# Fitting an antibody Fv to a hydrophobic sheet with a charged rim

A β-sheet that exposes aliphatic and aromatic side chains beside charged ones poses a mixed chemical problem. A binder has to cover the nonpolar surface without crowding it, while leaving nearby polar groups either a partner or access to water. The target here, a heavy metal-binding domain-containing protein from Limosilactobacillus (possibly a single domain of it), presented such a sheet, flanked by a helix bearing lysine and arginine.

All the structures and outcomes below were computed rather than measured, and real binding may differ.

Target sequence: MEAVDEITLTTTEKIPENDYRIIGLVFGTATGEEKASAHEQAIKVLRDKAKRVGADVVVAMRFESTSSIVTAYGTAVKIVK

Starting antibody Fv: VH: QVQLQESGPGLVKPSETLSLTCTVSGFSKGFNFYHWVRQAPGKGLEWLGVILNDGPTFYNTPFTSRLTISVDTSKNQFSLKLSSVTAADTAVYYCARSTLDYDVHWGQGTLVTVSS VL: EIVLTQSPDFQSVTPKEKVTITCRASQSVDDDLHWYQQKPDQSPKLLIKHATTLDSGIPSRFSGSGSGTDFTLTINSLEAEDAATYYCQQSFIGYLTFGQGTKLEIK

A model of the two together, with the target as the first chain:
């Protein structure tokens, strides 16, 4: 859905048919009693931060979890070309 | 009680590789960021890069072609290698460890001089 | 890229006076802004984390305020031992960006 104004997230390091410029590491943290809800909230925080720094995509996205804390993180990039 | 200690040669010749090790002692659990930061004489603090829990590395843009950060979990150490050094790389080098809740510990720093 | 600009670069102050140092971010960092003190030949020492929270063991004469783009470090009654260089630093995006520093001297 290209028209949804949301940052694309991928677990891969490459974007097909595109070069990109690295902006930097972004991360979003959420807490909650239900892990699935915390993952969704962490992604929402991550997307917000990526958008605010002008990224088009977050590549190499990963999760890190502790007991009730979920962190989503990855590399914010800007597509060039 | 996390403690960090930098070690390595204090003198490096131009065009060679600067190599430093940070030994982390004390109890360290959870999601951690392991950083290298440097400070040239009379200058401000300059972040070089980070490695996350033996995972991905992120480097400050000017250093992406010359800098490698790695970790040896069996020795509780992480390392810096900076290739092709010049006199501009003369600085005090600090290692540091941080968490997401911004719990931060710094090493004492080690001076590295790049000189013929 | 986030740029942190401190003001002033240098200040010479009398003991017991109030000192204010500012840090302006080129874009919002929410409250992910921290303050460090560094004395000659020493490692940076964390004073304030998350804009307003004193780190453990830091004297109450230090305080921080602000959010978003404008931040202030205040020393309410300056002591001679506070002569140092002060840095702001952001953790909003993964690069640890430092301000250029503010050097305080005691008269």
């Amino acid at each position: 859905m290209e028209a949804v104004d949301e940052i694309t997230l991928t677990t891969t390091e490459k974007i097909p048919e595109n070069d990109y410029r690295i902006i930097g590491l972004v991360f979003g943290t959420a807490t909650g009693e239900e892990k699935a809800s915390a993952h969704e909230q962490a992604i929402k925080v991550l997307r917000d931060k990526a958008k605010r720094v002008g990224a088009d995509v977050v590549v190499a996205m990963r999760f890190e979890s502790t007991s009730s804390i979920v962190t989503a993180y990855g590399t914010a990039v800007k597509i060039v070309k | 009680q996390v403690q960090l200690q930098e070690s390595g040669p204090g003198l490096v010749k131009p065009s060679e590789t600067l190599s430093l090790t940070c030994t982390v002692s004390g109890f360290s659990k959870g999601f951690n960021f392991y950083h290298w930061v440097r400070q040239a004489p009379g200058k401000g603090l300059e972040w070089l890069g980070v490695i996350l829990n033996d995972g991905p590395t992120f480097y400050n843009t000017p250093f992406t072609s010359r800098l490698t950060i790695s970790v040896d979990t069996s020795k509780n150490q992480f390392s810096l290698k900076l290739s092709s050094v010049t006199a501009a790389d003369t600085a005090v080098y600090y290692c540091a460890r941080s968490t997401l809740d911004y719990d931060v510990h710094w090493g004492q720093g080690t001076l590295v001089t790049v000189s013929s | 890229e986030i740029v942190l600009t401190q003001s002033p670069d240098f200040q010479s102050v009398t003991p017991k006076e109030k000192v204010t140092i500012t840090c302006r971010a080129s874009q919002s960092v929410d409250d992910d802004l921290h303050w460090y003190q560094q004395k000659p030949d020493q490692s940076p020492k964390l004073l304030i984390k998350h804009a307003t929270t004193l780190d453990s063991g830091i004297p109450s004469r230090f305080s921080g305020s602000g959010s978003g783009t404008d931040f202030t470090l205040t020393i309410n009654s300056l002591e001679a031992e506070d002569a140092a260089t002060y840095y702001c630093q952001q953790s909003f995006i993964g690069y640890l960006t430092f301000g250029q520093g503010t050097k305080l001297e005691i008269k």

Residues are numbered sequentially along each chain, not by an antibody scheme, and binder residues are labelled heavy or light. In the starting design, heavy Phe31, Leu52, Pro56, Phe58 and Leu100 lay against the sheet. Light Ser28 and Asp30 engaged target Arg52 on the helix, while light residues 92 to 95 spanned helix and sheet. Each trial made one substitution in the template, meaning the best design up to that point, and was compared with it.

## The loops facing the sheet and helix

According to the prediction, the heavy p.Pro56Arg variant bound the target better than the template. Proline at this CDR-H2 position had rested against target Arg62. Arginine instead formed hydrogen bonds with the backbone of target Ala60 and with target Thr75, although it brought its positive charge near target Arg62. In this setting, the reach and hydrogen bond donors of the longer side chain may have outweighed the repulsion. The substitution was carried forward.

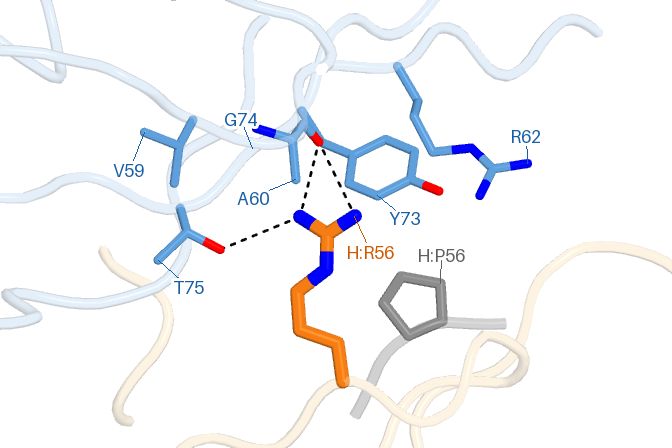
Heavy p.Pro56Arg is shown near target Ala60, Arg62 and Thr75, with the old side chain gray, the new one orange and target residues blue. Dashes in these pictures mark polar contacts in a single prediction; the text goes by what most predictions agree on, which may be fewer bonds.

For light p.Ile93Val, the computed verdict on binding was neutral. The CDR-L3 isoleucine had touched target Ile23 and Val53, and valine kept the contact with target Val53 while meeting target Gly24. Both side chains are nonpolar and β-branched, which probably let either sit between strand and helix. The template kept isoleucine.

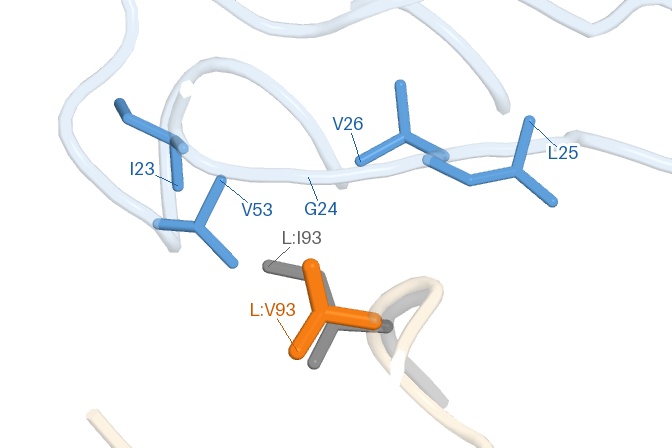
Light p.Ile93Val is shown with target Ile23, Gly24 and Val53.

Carrying heavy p.Asp101Ser, the binder was predicted to bind like the template. Neither aspartate nor serine made a lasting contact with the target from this CDR-H3 position, so removing the charge had no evident interaction to disturb. Aspartate stayed.

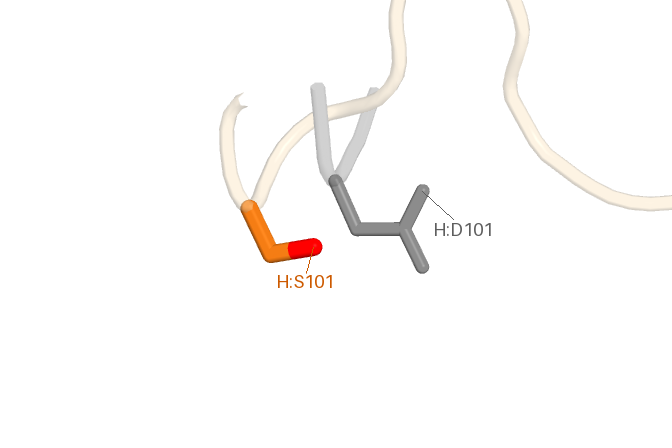
Heavy p.Asp101Ser is shown with no target residue near enough to draw.

Light p.Asp32His appeared in the model to have no effect on binding. The CDR-L1 aspartate had formed a salt bridge with target Lys49, and histidine made a hydrogen bond to the same lysine. Ion pairs near solvent often contribute little because water competes for both charges, which may be why a neutral partner served equally well. The substitution was not kept.

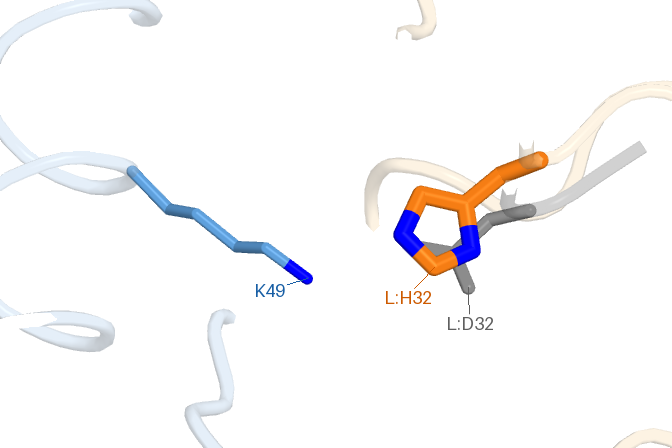
Light p.Asp32His is shown beside target Lys49.

Following heavy p.Phe58Asp, the binder was expected to hold the target as tightly as the template did. The CDR-H2 phenylalanine had covered target Ile22, Gly24, Leu25 and Thr75. Aspartate still touched target Gly24 and Leu25 and added a hydrogen bond to the latter's backbone. Nearby, heavy Arg56 gained contact with target Leu25 but lost its bond to target Thr75. Any benefit from the smaller size or new bond may have been offset by placing a charge against nonpolar surface. The template was unchanged.

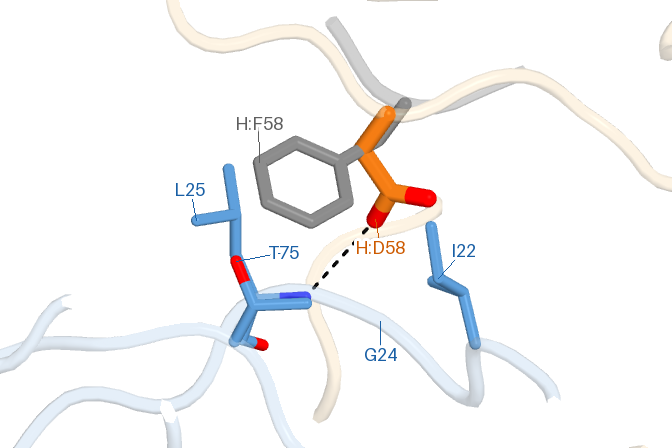
Heavy p.Phe58Asp is shown with target Ile22, Gly24, Leu25 and Thr75.

By the prediction, the light p.Ser28Asp variant bound no differently from the template. In CDR-L1, serine's hydrogen bond to target Arg52 became a salt bridge. Light Asp30 had already paired with that arginine in the starting design, so another carboxylate perhaps had little to add. Serine was retained.

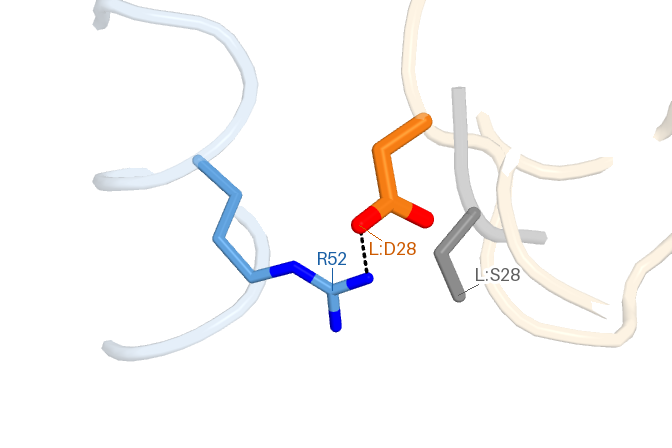
Light p.Ser28Asp is shown beside target Arg52.

## Around target Leu25

For light p.Gly94Ala, the modelled binding verdict was neutral. This CDR-L3 glycine had formed a hydrogen bond from its main chain to that of target Leu25. Alanine preserved the bond and laid its methyl group against the leucine. The position evidently had room for a side chain, but a methyl probably buried too little surface to matter. Alanine was not adopted.

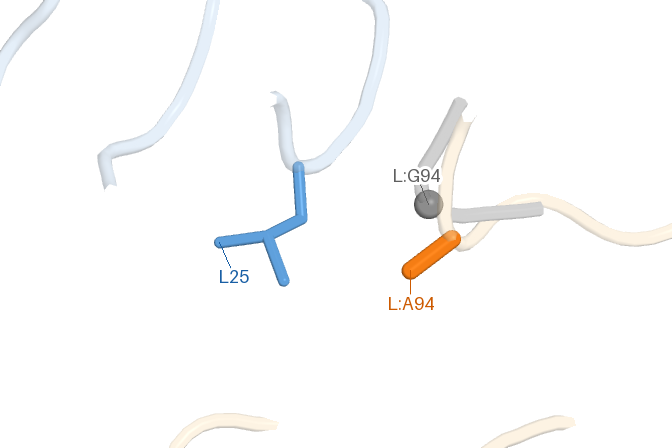
Light p.Gly94Ala is shown beside target Leu25.

Carrying light p.Gly94Leu, the binder was predicted to bind better than the template. Leucine kept glycine's main-chain bond to target Leu25, lay against that residue and also reached target Phe27. Elsewhere, heavy Phe31 met target Phe27 and light Gln27 gained a hydrogen bond to the backbone of target Arg52, while heavy Arg56 lost its bond to target Thr75. The comparison with alanine suggested that the gain came from a nonpolar side chain long enough to reach the aromatic ring. Light Leu94 joined heavy Arg56 in the template.

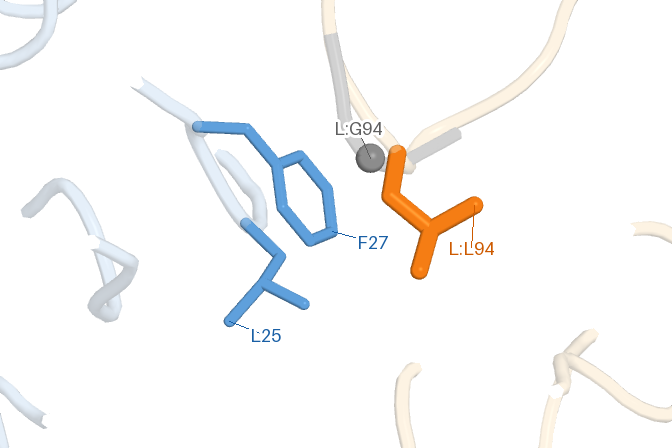
Light p.Gly94Leu is shown with target Leu25 and Phe27.

Heavy p.Phe58Val appeared in the model to improve binding greatly. Phenylalanine had spread over target Ile22, Gly24, Leu25 and Thr75, whereas valine touched only target Leu25, and heavy Arg56 settled against that leucine too. These contacts alone did not explain so large a gain. Possibly the ring had crowded the interface, and valine relieved this without the charge that aspartate had brought. Aspartate had been tried before light Leu94 was present, however, so the comparison was imperfect. Valine was carried forward.

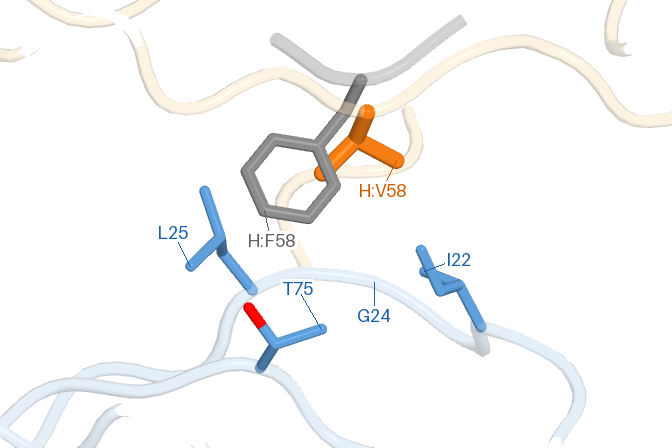
Heavy p.Phe58Val is shown with target Ile22, Gly24, Leu25 and Thr75.

According to the prediction, the heavy p.Arg56Pro variant bound no differently from the template. Arginine had lain against target Leu25 and Tyr73 and bonded to the backbone of target Ala60, close to the like charge of target Arg62. Proline kept only the leucine contact. Heavy Leu52 and Val58 gained contacts with target Tyr73 and Ile22, respectively, and heavy Asp54 lost its hydrogen bond to that tyrosine.

Arginine's earlier advantage over proline was thus no longer evident once light Leu94 and heavy Val58 were present, suggesting that its value depended on its surroundings. The template nevertheless kept arginine, since reverting brought no gain.

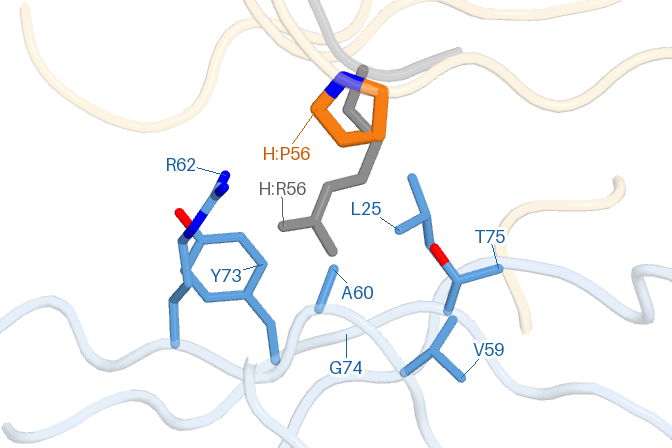
Heavy p.Arg56Pro is shown with target Leu25, Ala60, Arg62 and Tyr73.

## The aromatic patch at target Phe27 and Tyr73

For heavy p.Asp54Ser, the computed verdict on binding was neutral. The CDR-H2 aspartate had formed a hydrogen bond with target Tyr73, while serine made no persistent contact with the target. That bond was probably worth little more than the bonds each group could make with water. Aspartate remained.

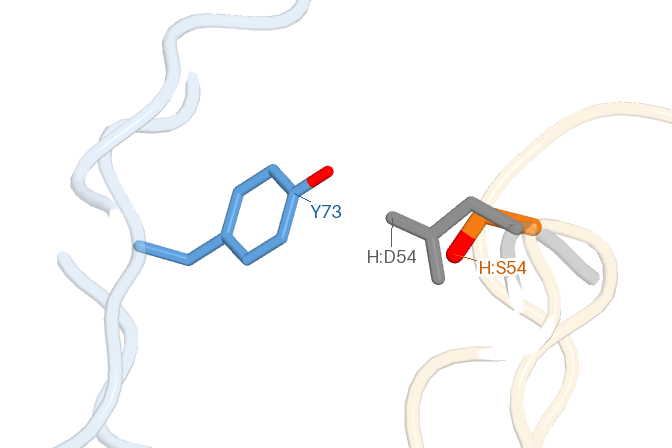
Heavy p.Asp54Ser is shown near target Tyr73.

With heavy p.Leu100Trp, the binder was expected to bind like the template. The CDR-H3 leucine had touched target Phe27, and the larger indole extended over target Glu64, Thr71 and Tyr73 as well. Heavy Leu52 also met target Tyr73, and light Asp32 formed a salt bridge with target Lys49. However, heavy Phe31 lost contact with target Phe27 and Thr71, and heavy Phe33 with target Phe27. Tryptophan seemed largely to take over surface that its neighbours had already covered, and it was not kept.

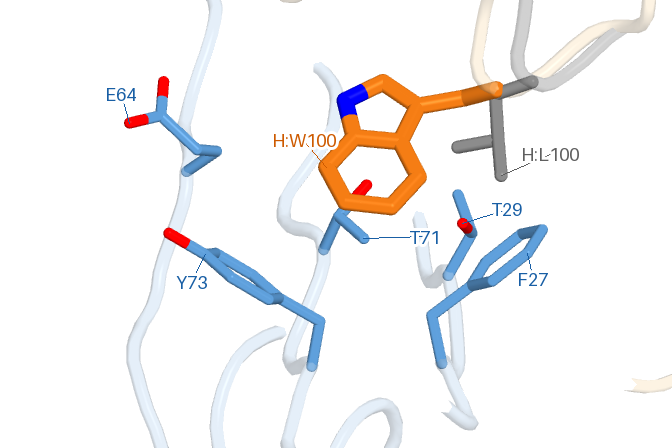
Heavy p.Leu100Trp is shown with target Phe27, Glu64, Thr71 and Tyr73.

## The light chain along the helix and adjoining strand

Light p.Ser28Gly appeared to leave predicted binding unchanged. Serine's hydrogen bond to target Arg52 disappeared, and glycine only grazed that residue. Serine, aspartate and glycine had now performed comparably, implying that this side chain contributed little. The template kept serine.

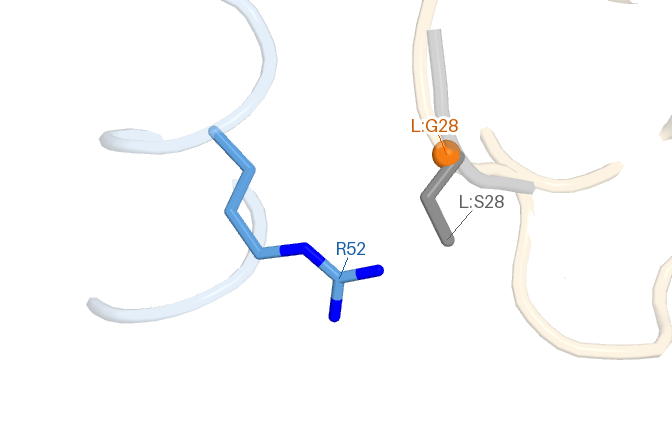
Light p.Ser28Gly is shown beside target Arg52.

Following light p.Leu94Met, the binder was predicted to hold the target as tightly as the template did. Methionine reproduced leucine's main-chain bond to target Leu25 and its contacts with target Leu25 and Phe27. This supported the idea that nonpolar reach mattered more here than exact shape. Leucine stayed.

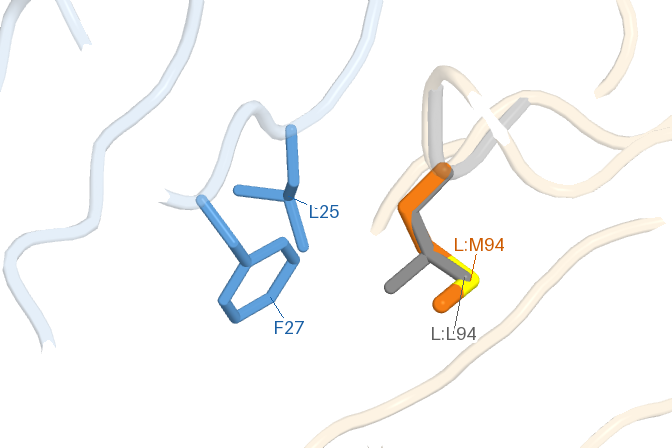
Light p.Leu94Met is shown with target Leu25 and Phe27.

In the prediction, the light p.Tyr95Pro variant bound far worse than the template. The CDR-L3 tyrosine had rested on target Ile23, which proline scarcely reached. Heavy Phe31 lost contact with target Thr71, and light Gln27 lost its bond to the backbone of target Arg52. Heavy Leu100 meeting target Thr71 and light Asp32 pairing with target Lys49 did not compensate.

Besides removing the aromatic ring, proline restricts the backbone and lacks an amide hydrogen, so it may have strained the loop beside light Leu94. This trial could not separate lost packing from altered loop geometry. Tyrosine was retained.

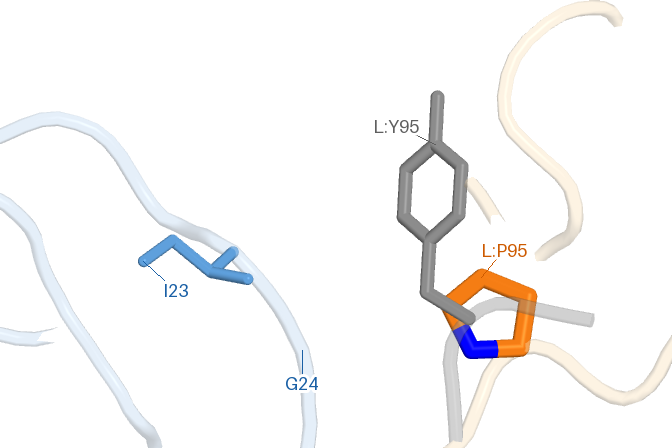
Light p.Tyr95Pro is shown with target Ile23 and Gly24.

For light p.Gln27Leu, the modelled binding verdict was neutral. The CDR-L1 glutamine had bonded to the backbone of target Arg52, whereas leucine leaned on target Arg52 and Val53. Light Ser28 also gained packing and a backbone hydrogen bond with that arginine. The new contacts apparently balanced the lost one, and the template kept glutamine.

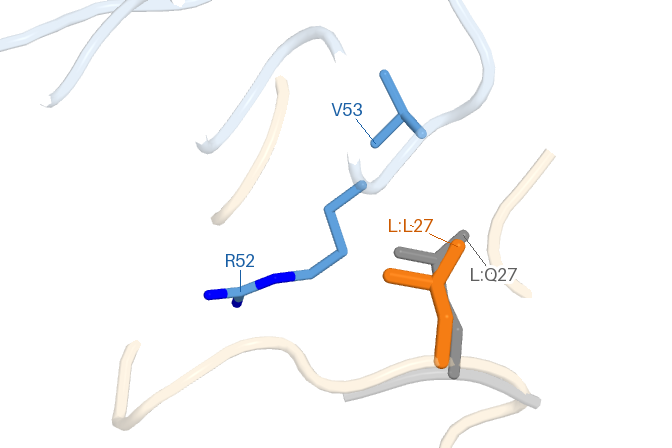
Light p.Gln27Leu is shown with target Arg52 and Val53.

## CDR-H2 beside target Arg62 and Tyr73

Carrying heavy p.Asp54Val, the binder was computed to bind like the template. Aspartate's hydrogen bond to target Tyr73 gave way to a glancing contact from valine. As with serine, the result suggested that the bond was dispensable. The substitution was not carried forward.

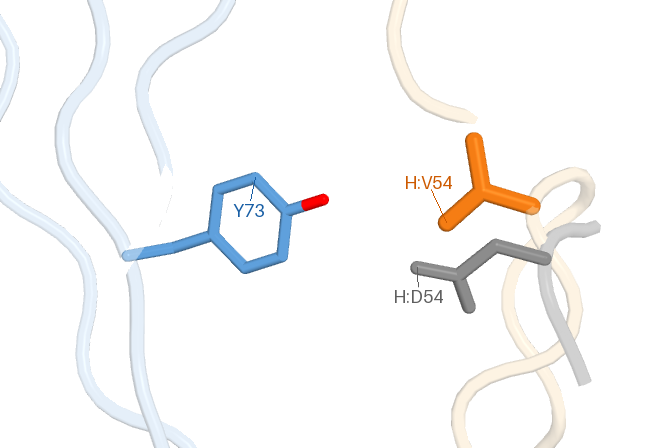
Heavy p.Asp54Val is shown near target Tyr73.

Heavy p.Arg56Lys appeared in the model to have no effect on binding. Like arginine, lysine bonded to the backbone of target Ala60, touched target Tyr73 and placed a positive charge near target Arg62. It lay against that arginine rather than target Leu25, and heavy Leu52 gained contact with target Tyr73. Since proline had also been tolerated in this template, the result did not imply a need for positive charge. Arginine remained.

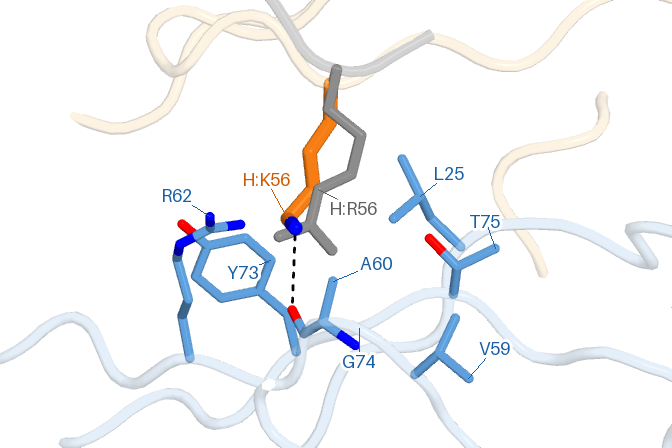
Heavy p.Arg56Lys is shown with target Leu25, Ala60, Arg62 and Tyr73.

## The interface as a whole

The best design combined heavy p.Pro56Arg, light p.Gly94Leu and heavy p.Phe58Val. It was predicted to bind far better than the starting design, and its interface was modelled with confidence.

Final sequence: VH: QVQLQESGPGLVKPSETLSLTCTVSGFSKGFNFYHWVRQAPGKGLEWLGVILNDGRTVYNTPFTSRLTISVDTSKNQFSLKLSSVTAADTAVYYCARSTLDYDVHWGQGTLVTVSS VL: EIVLTQSPDFQSVTPKEKVTITCRASQSVDDDLHWYQQKPDQSPKLLIKHATTLDSGIPSRFSGSGSGTDFTLTINSLEAEDAATYYCQQSFILYLTFGQGTKLEIK

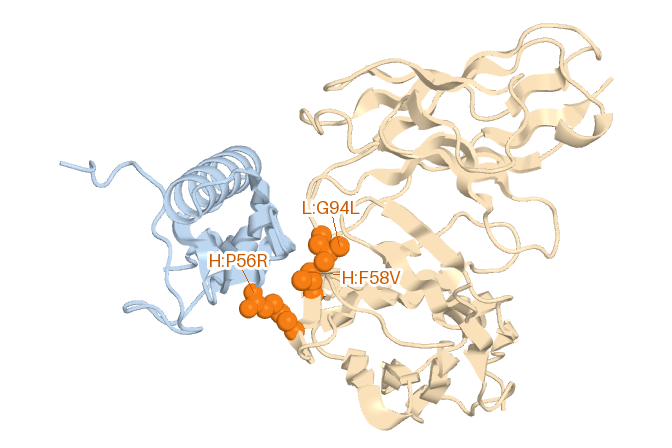
The whole final complex is shown with the target pale blue, the binder pale orange and the side chains that differ from the start as orange spheres.

The predictions favored well-fitted nonpolar cover around target Leu25 and Phe27. At light position 94, that meant a long hydrophobic side chain, leucine or methionine, with its main chain bonded to target Leu25. At heavy position 58, it meant compact valine, whereas aspartate had only matched phenylalanine. Light Tyr95 covered target Ile23, and either isoleucine or valine suited light position 93. Heavy Phe31 and Phe33 on the sheet, and light Phe92 and Asp30 on the helix, also formed part of the interface, but were never varied.

Polar contacts were more negotiable. Arginine at heavy position 56 helped in the starting design, although lysine and proline later matched it, and heavy position 54 and light positions 27, 28 and 32 tolerated every substitution tried. The predictions gave no reward for extra bulk at heavy position 100 or another salt bridge to target Arg52. They favored avoiding a phenyl ring at heavy position 58, a very short side chain at light position 94 and proline at light position 95.